Researcher: The target is a cyanovirin-N domain-containing protein from Aspergillus.

Target sequence: MRFDKSCRNLYTRLENGTTVLIAEAANMNQLSDSRTTLDDFIGNEDGYFKMPGRGFTRTAQNIALEYSEHGPKLSAEMRREDGEWRERQGILLADKLENEEGHLDPIF

Starting nanobody binder, numbered sequentially along the chain: QVQLVESGGGLVRTGGSLRLSCAASGSDNPPFITKWYRQAPGLQREWIATIFPSGNTRYASSVEGRFTGSRENEETVYLYLNNLEPEDTAVYYCEVISFARAKSYWGQGTQVTVSS

A model of the two together, with the target as the first chain:
């Protein structure tokens, strides 16, 4: 099951220079508060999202969670290795995370 | 490639403590995500903790408040098991996820036995 179908109230926040995905995630027959620091496993490679990677937030701007027909997508503009900004990029989270007992775990 | 050395298991009394370690070596360079699991006889393997390269941690509800994971360095992680109960008796396994290869490696496990 796509993780987003077992969650509600998905959004992101900036915390301590990282992007945290916040959700109410299904855990047995209840919803649990879920916090996932995306910078622990998502990075920036020449202005593109990279997974596995780390620390994308420090080189990103206009970070947002957007919904598509395929589920939630993390989007941002990120710096290229030459220092210029790359046009807005996205990474579909629906096939990159799974809900494990209220924790949103990366899939590699 | 990664080789894992798990250690620190043993026999303790109820209320006791142990420190497990998971040491990674081999050709894959860090960073690593390290996850701990346990399996009691006749039960399915249970996830119990995750330690990210940053040192951020997560715990299963069954162990939260009693077990603490910490990253010693890029290759070595500890799991501190406190206030142990007979129900914690299990073989404890670490899994290391290598960013270099986007691949999991598993240890052979270390036995923890908690007597009443």
């Amino acid at each position: 099951m796509r993780f987003d179908k077992s969650c509600r109230n998905l959004y992101t926040r900036l915390e301590n220079g990282t992007t945290v995905l916040i959700a109410e995630a299904a855990n047995m027959n209840q919803l649990s508060d879920s916090r996932t620091t995306l910078d622990d496993f998502i990075g920036n490679e020449d202005g593109y999202f990279k997974m596995p990677g780390r620390g994308f937030t420090r080189t990103a701007q206009n970070i947002a969670l957007e919904y598509s027909e395929h589920g939630p997508k993390l989007s941002a503009e990120m710096r290229r290795e030459d220092g210029e900004w790359r046009e807005r990029q996205g990474i579909l989270l629906a096939d990159k995370l799974e809900n494990e007992e209220g924790h949103l775990d990366p899939i590699f | 490639q990664v080789q894992l050395v798990e250690s620190g298991g043993g026999l303790v009394r109820t209320g006791g403590s142990l420190r497990l370690s998971c040491a990674a070596s081999g050709s894959d360079n860090p960073p690593f995500i390290t996850k701990w699991y346990r399996q009691a006889p006749g039960l399915q393997r249970e996830w119990i903790a995750t330690i990210f390269p940053s040192g951020n941690t997560r715990y299963a509800s069954s162990v939260e408040g009693r077990f603490t994971g910490s990253r010693e360095n890029e290759e070595t992680v500890y799991l501190y098991l406190n206030n142990l109960e007979p129900e914690d008796t299990a073989v404890y396994y670490c899994e290391v996820i290598s960013f270099a290869r986007a691949k999991s490696y598993w240890g052979q496990g270390t036995q923890v036995t908690v007597s009443s």

Modeller: Every structure and outcome here is a computed prediction, with nothing measured in a lab.

Researcher: The first trial is Phe52Ser, in the binder's CDR2, where the ring rests against target Asp40. Is predicted binding tighter, looser or the same?

Modeller: Far looser than for the starting design, our reference. No reliable binding arrangement emerges, probably because serine leaves much of the ring's space empty.

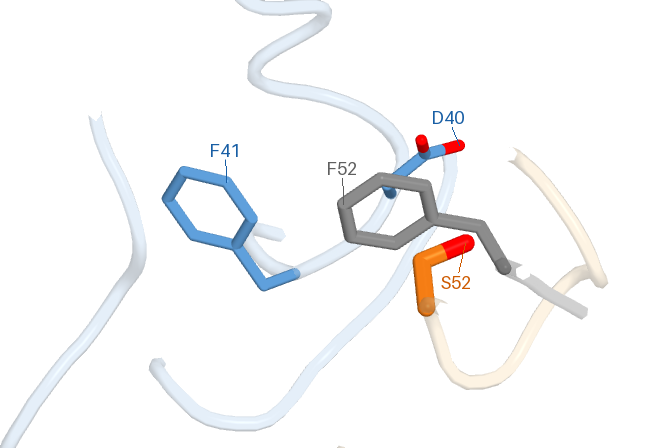
Phe52Ser, with the old side chain gray, the new one orange, and target Asp40 and Phe41 blue. In every panel, a dashed line is a polar contact in that particular model; the text counts only contacts that most of the models share.

Researcher: Ala102Leu changes a CDR3 residue touching target Pro52. Should I prioritize it?

Modeller: There is no particular reason to; predicted binding is about unchanged. Leucine reaches target Phe108 as well as Pro52, but that apparently adds little, and alanine stays.

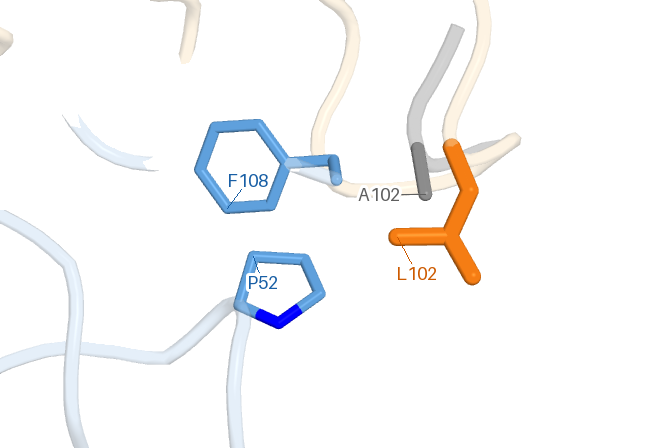
Ala102Leu beside target Pro52 and Phe108.

Researcher: Pro31Asn in CDR1 comes with Phe52Tyr. The proline lies against target Arg54, the phenylalanine against target Asp40. Where does this variant land?

Modeller: Far below the reference, with no dependable predicted placement. Tyrosine's hydroxyl may not fit, or losing proline may loosen CDR1.

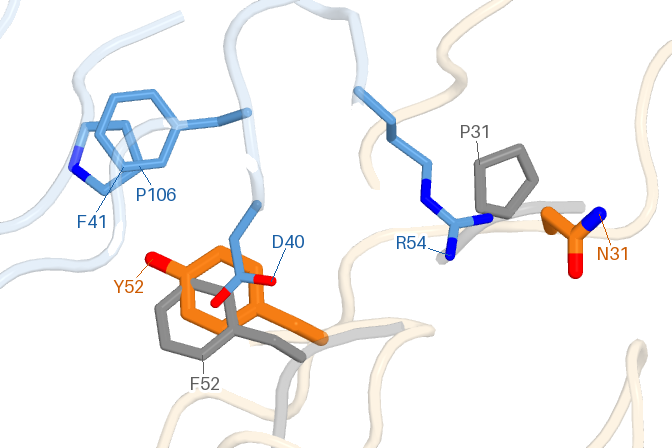
Pro31Asn and Phe52Tyr with target Asp40, Phe41, Arg54 and Pro106.

Researcher: Binder Ser54, in CDR2, hydrogen-bonds to target Asp40. Does Ser54Thr gain or lose affinity?

Modeller: It loses a great deal of predicted affinity. Threonine keeps the bond and adds packing against Asp40, so the contacts don't explain the drop.

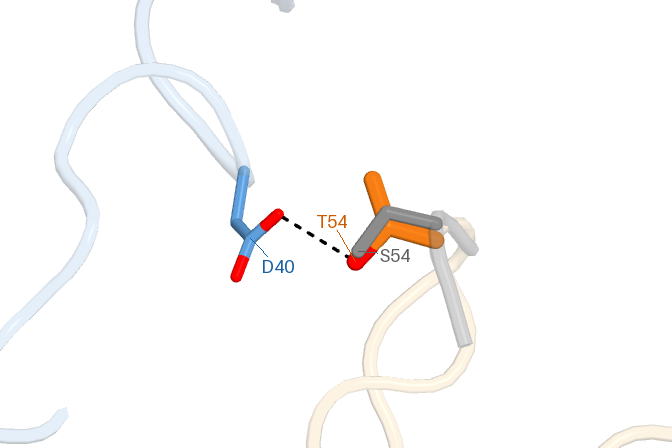
Ser54Thr beside target Asp40.

Researcher: In CDR2, Asn56 hydrogen-bonds to target Asp40 and Tyr59 grazes target His103. What is the verdict on Asn56Thr with Tyr59Leu?

Modeller: Looser, as modelled. Leu59's backbone bonds to target His103, but Thr56 hardly reaches Asp40. That lost hydrogen bond may contribute, though neither mutation is isolated.

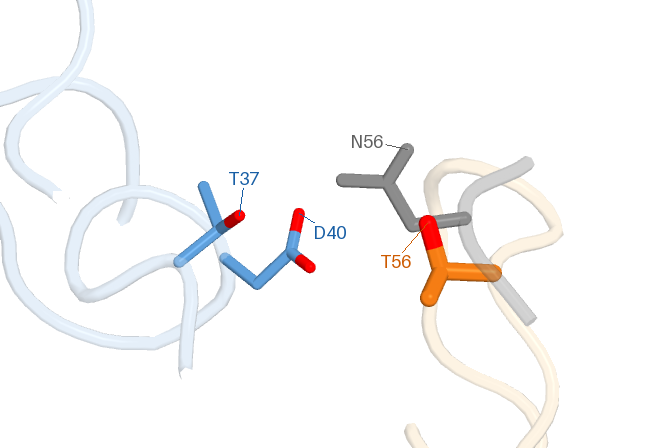
Asn56Thr with target Thr37 and Asp40.

Researcher: Should I prioritize Asn56His with Tyr59Arg, replacing the same neighbours of target Asp40 and His103?

Modeller: No, predicted binding falls. His56 bonds to target Asp40 and touches Thr37, while Arg59's backbone bonds to target His103. Binder Phe99 loses contact with target Phe41, so the pair may shift the interface unfavorably.

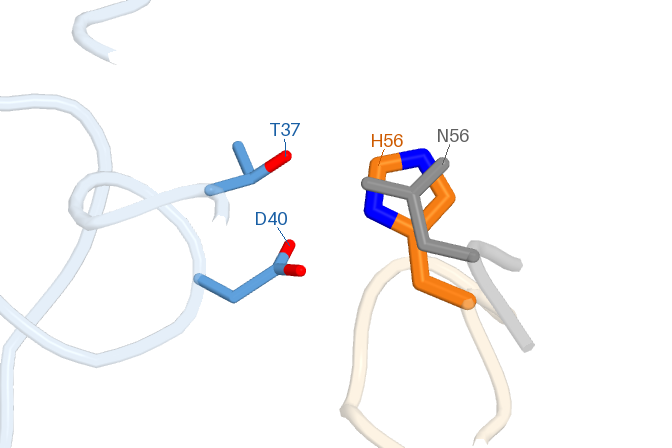
Asn56His with target Thr37 and Asp40.

Researcher: In CDR3, Phe99 covers target Phe41, Pro52 and Gly53, and Ala102 touches that same proline. Where does Phe99Leu with Ala102Pro land?

Modeller: Far below the reference in the predictions. Both new residues touch target Pro52. Leu99 also meets target Arg54 and makes a backbone hydrogen bond to Lys50, but leaves Phe41 and Gly53. This patch may need a flat ring, or the new proline may strain CDR3.

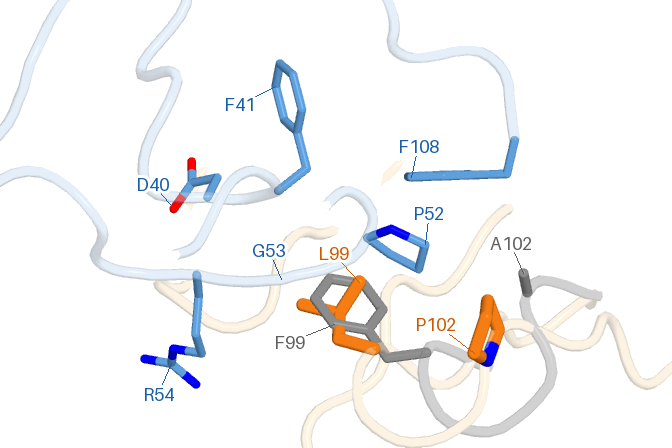
Phe99Leu and Ala102Pro with target Phe41, Pro52, Gly53 and Arg54.

Researcher: Ser54Tyr with Phe99Trp replaces the serine bonded to target Asp40 and the ring over target Phe41, Pro52 and Gly53. Is affinity gained or lost?

Modeller: Predicted affinity drops sharply, and the binder's placement becomes uncertain. Both side chains grow, so crowding at either site is plausible.

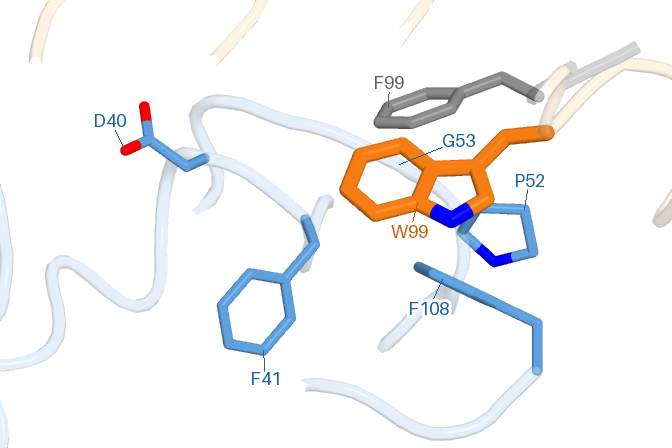
Phe99Trp, laid onto the earlier design's pose, with target Phe41, Pro52 and Gly53.

Researcher: Next comes Asn56Glu with Arg58His, both in CDR2. Asn56 bonds to target Asp40. Arg58 touches target His103, hydrogen-bonds to Thr36 and the Leu104 backbone, and forms a salt bridge with Asp105. Tighter, looser or the same?

Modeller: Tighter in the prediction, so this becomes the reference. His58 still touches target His103 and bonds to Asp105 and the Arg35 backbone. Glu56 bonds to target Thr37 but sits near the similarly negative Asp40. Binder Lys35 gains a salt bridge to target Glu98, and binder Thr50 a bond to target Asp105. This rearranged polar network may outweigh the repulsion.

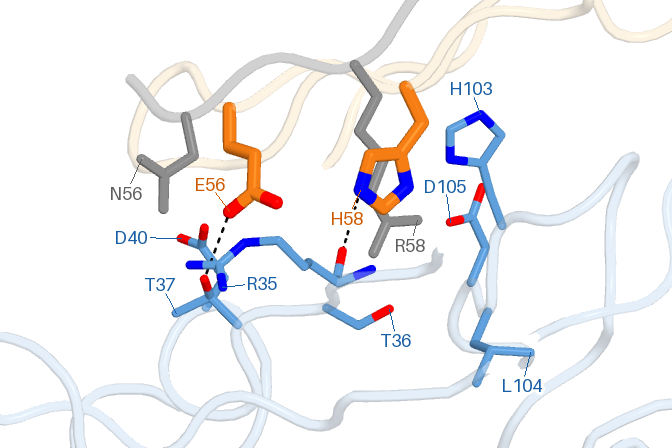
Asn56Glu and Arg58His with target Arg35, Thr37, Asp40, His103 and Asp105.

Researcher: Pro30, in CDR1, has no consistent target contact, while Glu56 bonds to target Thr37 near Asp40. Should I prioritize Pro30Ser with Glu56Gln?

Modeller: Not especially; expected binding is about the same, and the reference stays. Gln56 bonds to target Asp40 and the Thr37 backbone, while binder Ala102 leaves target Pro52. Removing the charge seems insufficient in this pairing.

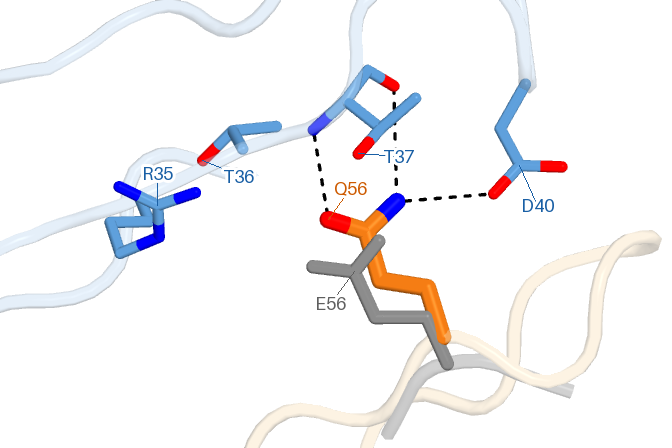
Glu56Gln with target Thr36, Thr37 and Asp40.

Researcher: Binder Tyr59 now bonds through its backbone to target His103, and Ile97 in CDR3 touches target Phe108. Where does Tyr59Phe with Ile97Phe land?

Modeller: Above the reference in predicted binding, and both mutations carry forward. Phe59 keeps the backbone bond, while Phe97 spans target Pro52 and Phe108. That wider hydrophobic coverage may offset losses elsewhere, including binder Lys35's salt bridge, though this trial cannot divide the credit.

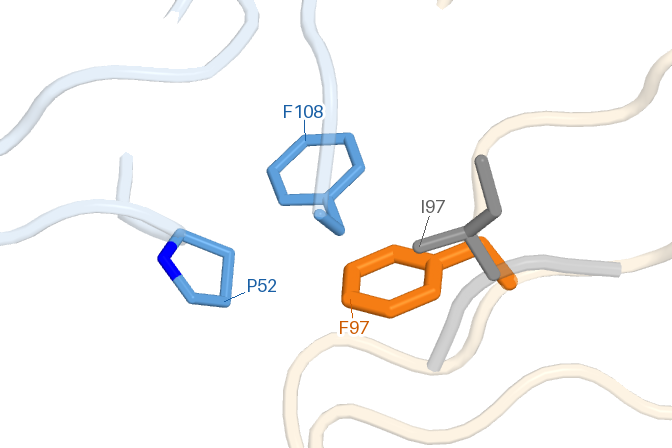
Ile97Phe with target Pro52 and Phe108.

Researcher: Does Phe97Leu, replacing that ring on target Pro52 and Phe108, gain or lose affinity?

Modeller: It loses predicted affinity. Leucine keeps Phe108 but misses Pro52, and the return of binder Lys35's salt bridge doesn't compensate. This suggests that the ring's reach matters.

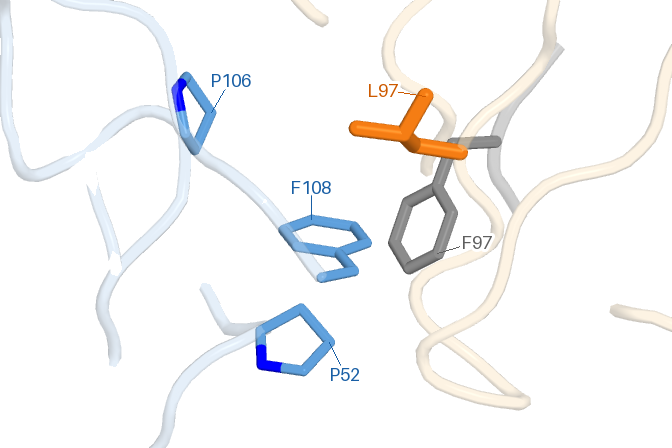
Phe97Leu with target Pro52, Pro106 and Phe108.

Researcher: In the reference, CDR1's Lys35 only brushes target Glu98, while binder His58 engages target Arg35, His103 and Asp105. What is the verdict on Lys35Arg with His58Asn?

Modeller: Much looser, as predicted, with no trustworthy arrangement to inspect. Arginine's bulk or the loss of histidine's ring could be responsible.

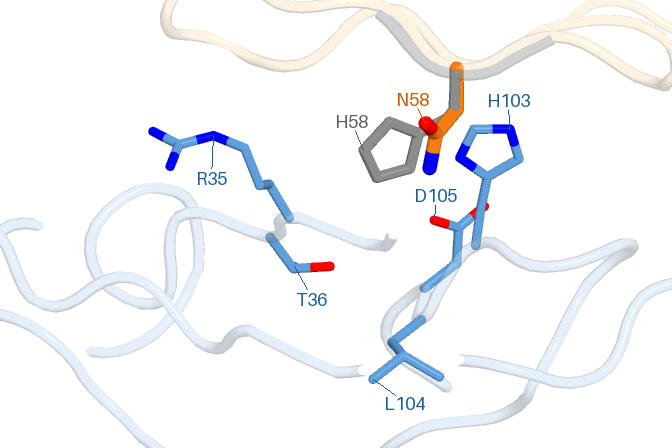
His58Asn, laid onto the earlier design's pose, with target Arg35, His103 and Asp105.

Researcher: Binder Phe52 now nestles against target Asp40, Phe41 and Pro106, and binder Glu56 bonds to target Thr37. Should I prioritize Phe52Leu with Glu56Ser?

Modeller: No, expected binding falls. Leu52 retains only target Asp40, and Ser56 loses the Thr37 bond and scarcely meets Asp40. Both may be too small to fill their sites.

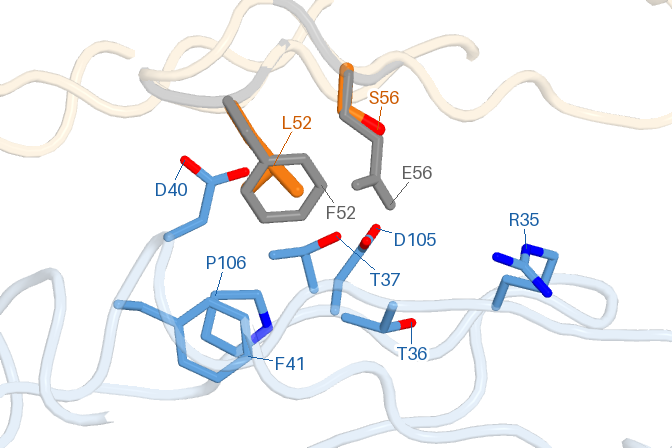
Phe52Leu and Glu56Ser with target Thr37, Asp40, Phe41 and Pro106.

Researcher: Binder Phe99 lies across target Phe41, Pro52, Gly53 and Arg54. Where does Phe99Met land?

Modeller: Below the reference, by prediction. Methionine touches the same residues, so contacts alone don't explain it. A rigid ring may fit this surface better than a flexible chain.

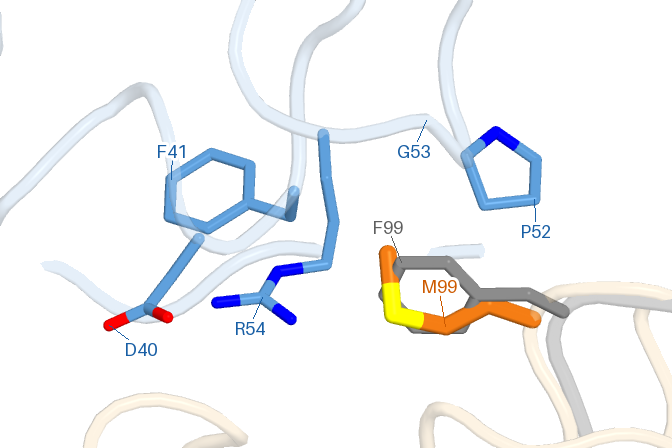
Phe99Met with target Phe41, Pro52, Gly53 and Arg54.

Researcher: Pro53 in CDR2 touches target Asp40 and Arg54, and binder Phe97 spans target Pro52 and Phe108. Does Pro53Arg with Phe97Val gain or lose affinity?

Modeller: It loses heavily in predicted affinity, with no clear placement. Arginine might repel target Arg54, and valine probably lacks the ring's reach.

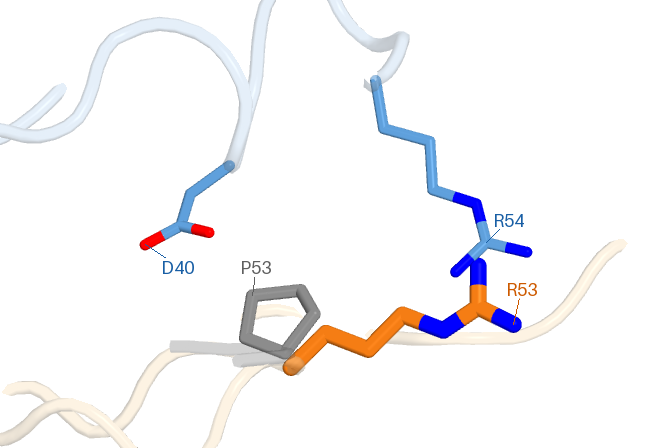
Pro53Arg with target Asp40 and Arg54.

Researcher: His58Asn with Phe99Leu changes the histidine at target Arg35, His103 and Asp105, and the ring over target Phe41 and Pro52 through Arg54. Tighter, looser or the same?

Modeller: Far looser, as computed. Asn58 bonds to target His103 and Asp105 but loses the Arg35 backbone, while Leu99 again misses target Phe41 and Gly53. Either loss could matter.

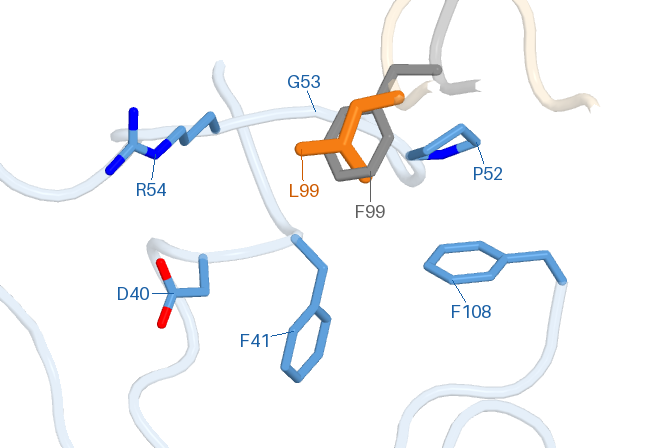
Phe99Leu with target Phe41, Pro52, Gly53 and Arg54.

Researcher: Glu56Asn restores the starting residue where glutamate bonds to target Thr37 near Asp40. Should I prioritize it?

Modeller: Yes, predicted binding rises, making this the reference. Asn56 bonds to both target residues, and binder Lys35 regains its salt bridge to target Glu98. Relief of repulsion probably helps, but neutral glutamine brings no gain alongside Pro30Ser, so asparagine's shorter length may matter too.

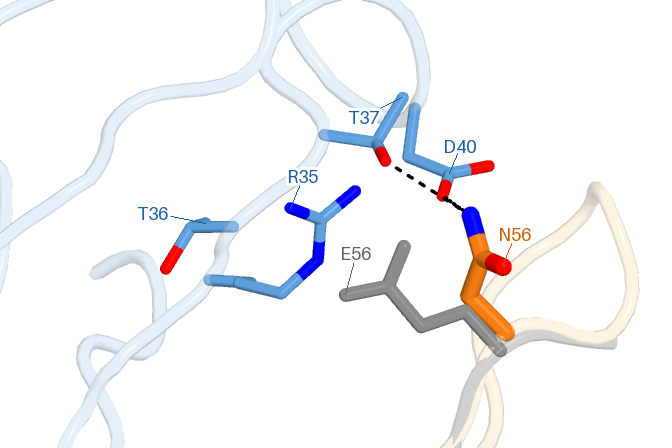
Glu56Asn with target Thr37 and Asp40.

Researcher: Ile33 in CDR1 touches target Phe108, and binder Phe52 meets target Asp40, Phe41 and Pro106. Where does Ile33Asp with Phe52Met land?

Modeller: Far below the reference, without a convincing predicted complex. Placing a charge against target Phe108 is probably costly, as may be losing the binder's ring.

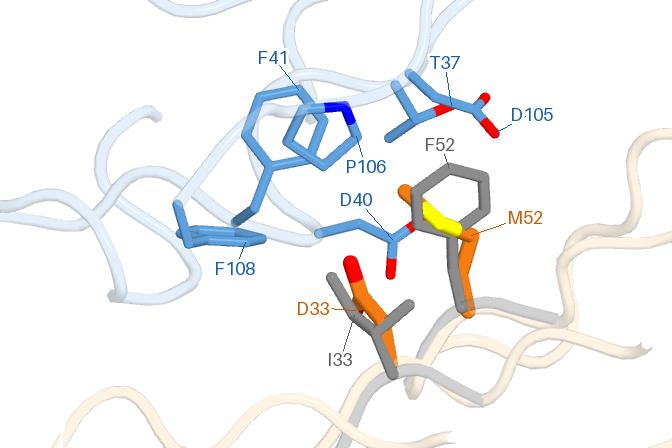
Ile33Asp and Phe52Met, laid onto the earlier design's pose, with target Asp40, Phe41, Pro106 and Phe108.

Researcher: Which design is best overall?

Modeller: The one carrying Arg58His, Tyr59Phe and Ile97Phe, with Asn56 restored. It ranks far above the start, and its interface is confidently predicted.

Final sequence: QVQLVESGGGLVRTGGSLRLSCAASGSDNPPFITKWYRQAPGLQREWIATIFPSGNTHFASSVEGRFTGSRENEETVYLYLNNLEPEDTAVYYCEVFSFARAKSYWGQGTQVTVSS

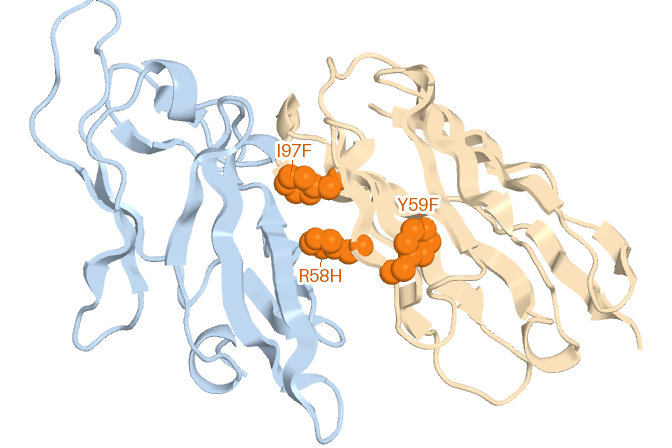
The final complex, with the target pale blue, the binder pale orange, and side chains that differ from the start as orange spheres.

Researcher: What does this target want from a binder?

Modeller: The predictions favor phenylalanine at binder positions 52, 97 and 99, covering the largely hydrophobic surface of target Phe41, Pro52, Pro106 and Phe108, with binder Ile33 alongside.

They also favor compact, neutral hydrogen-bonding partners for target Asp40, namely binder Ser54 and Asn56. Binder His58 appears to suit target His103 and Asp105, although its benefit is never isolated, and binder Lys35 pairs with target Glu98. Binder position 59 bonds through its backbone, leaving its side-chain preference unclear.

On the binder, the predictions argue against replacing those phenylalanines with smaller or more flexible residues, enlarging Ser54 even slightly, or leaving glutamate at 56. Extra contacts alone are no assurance of better predicted binding.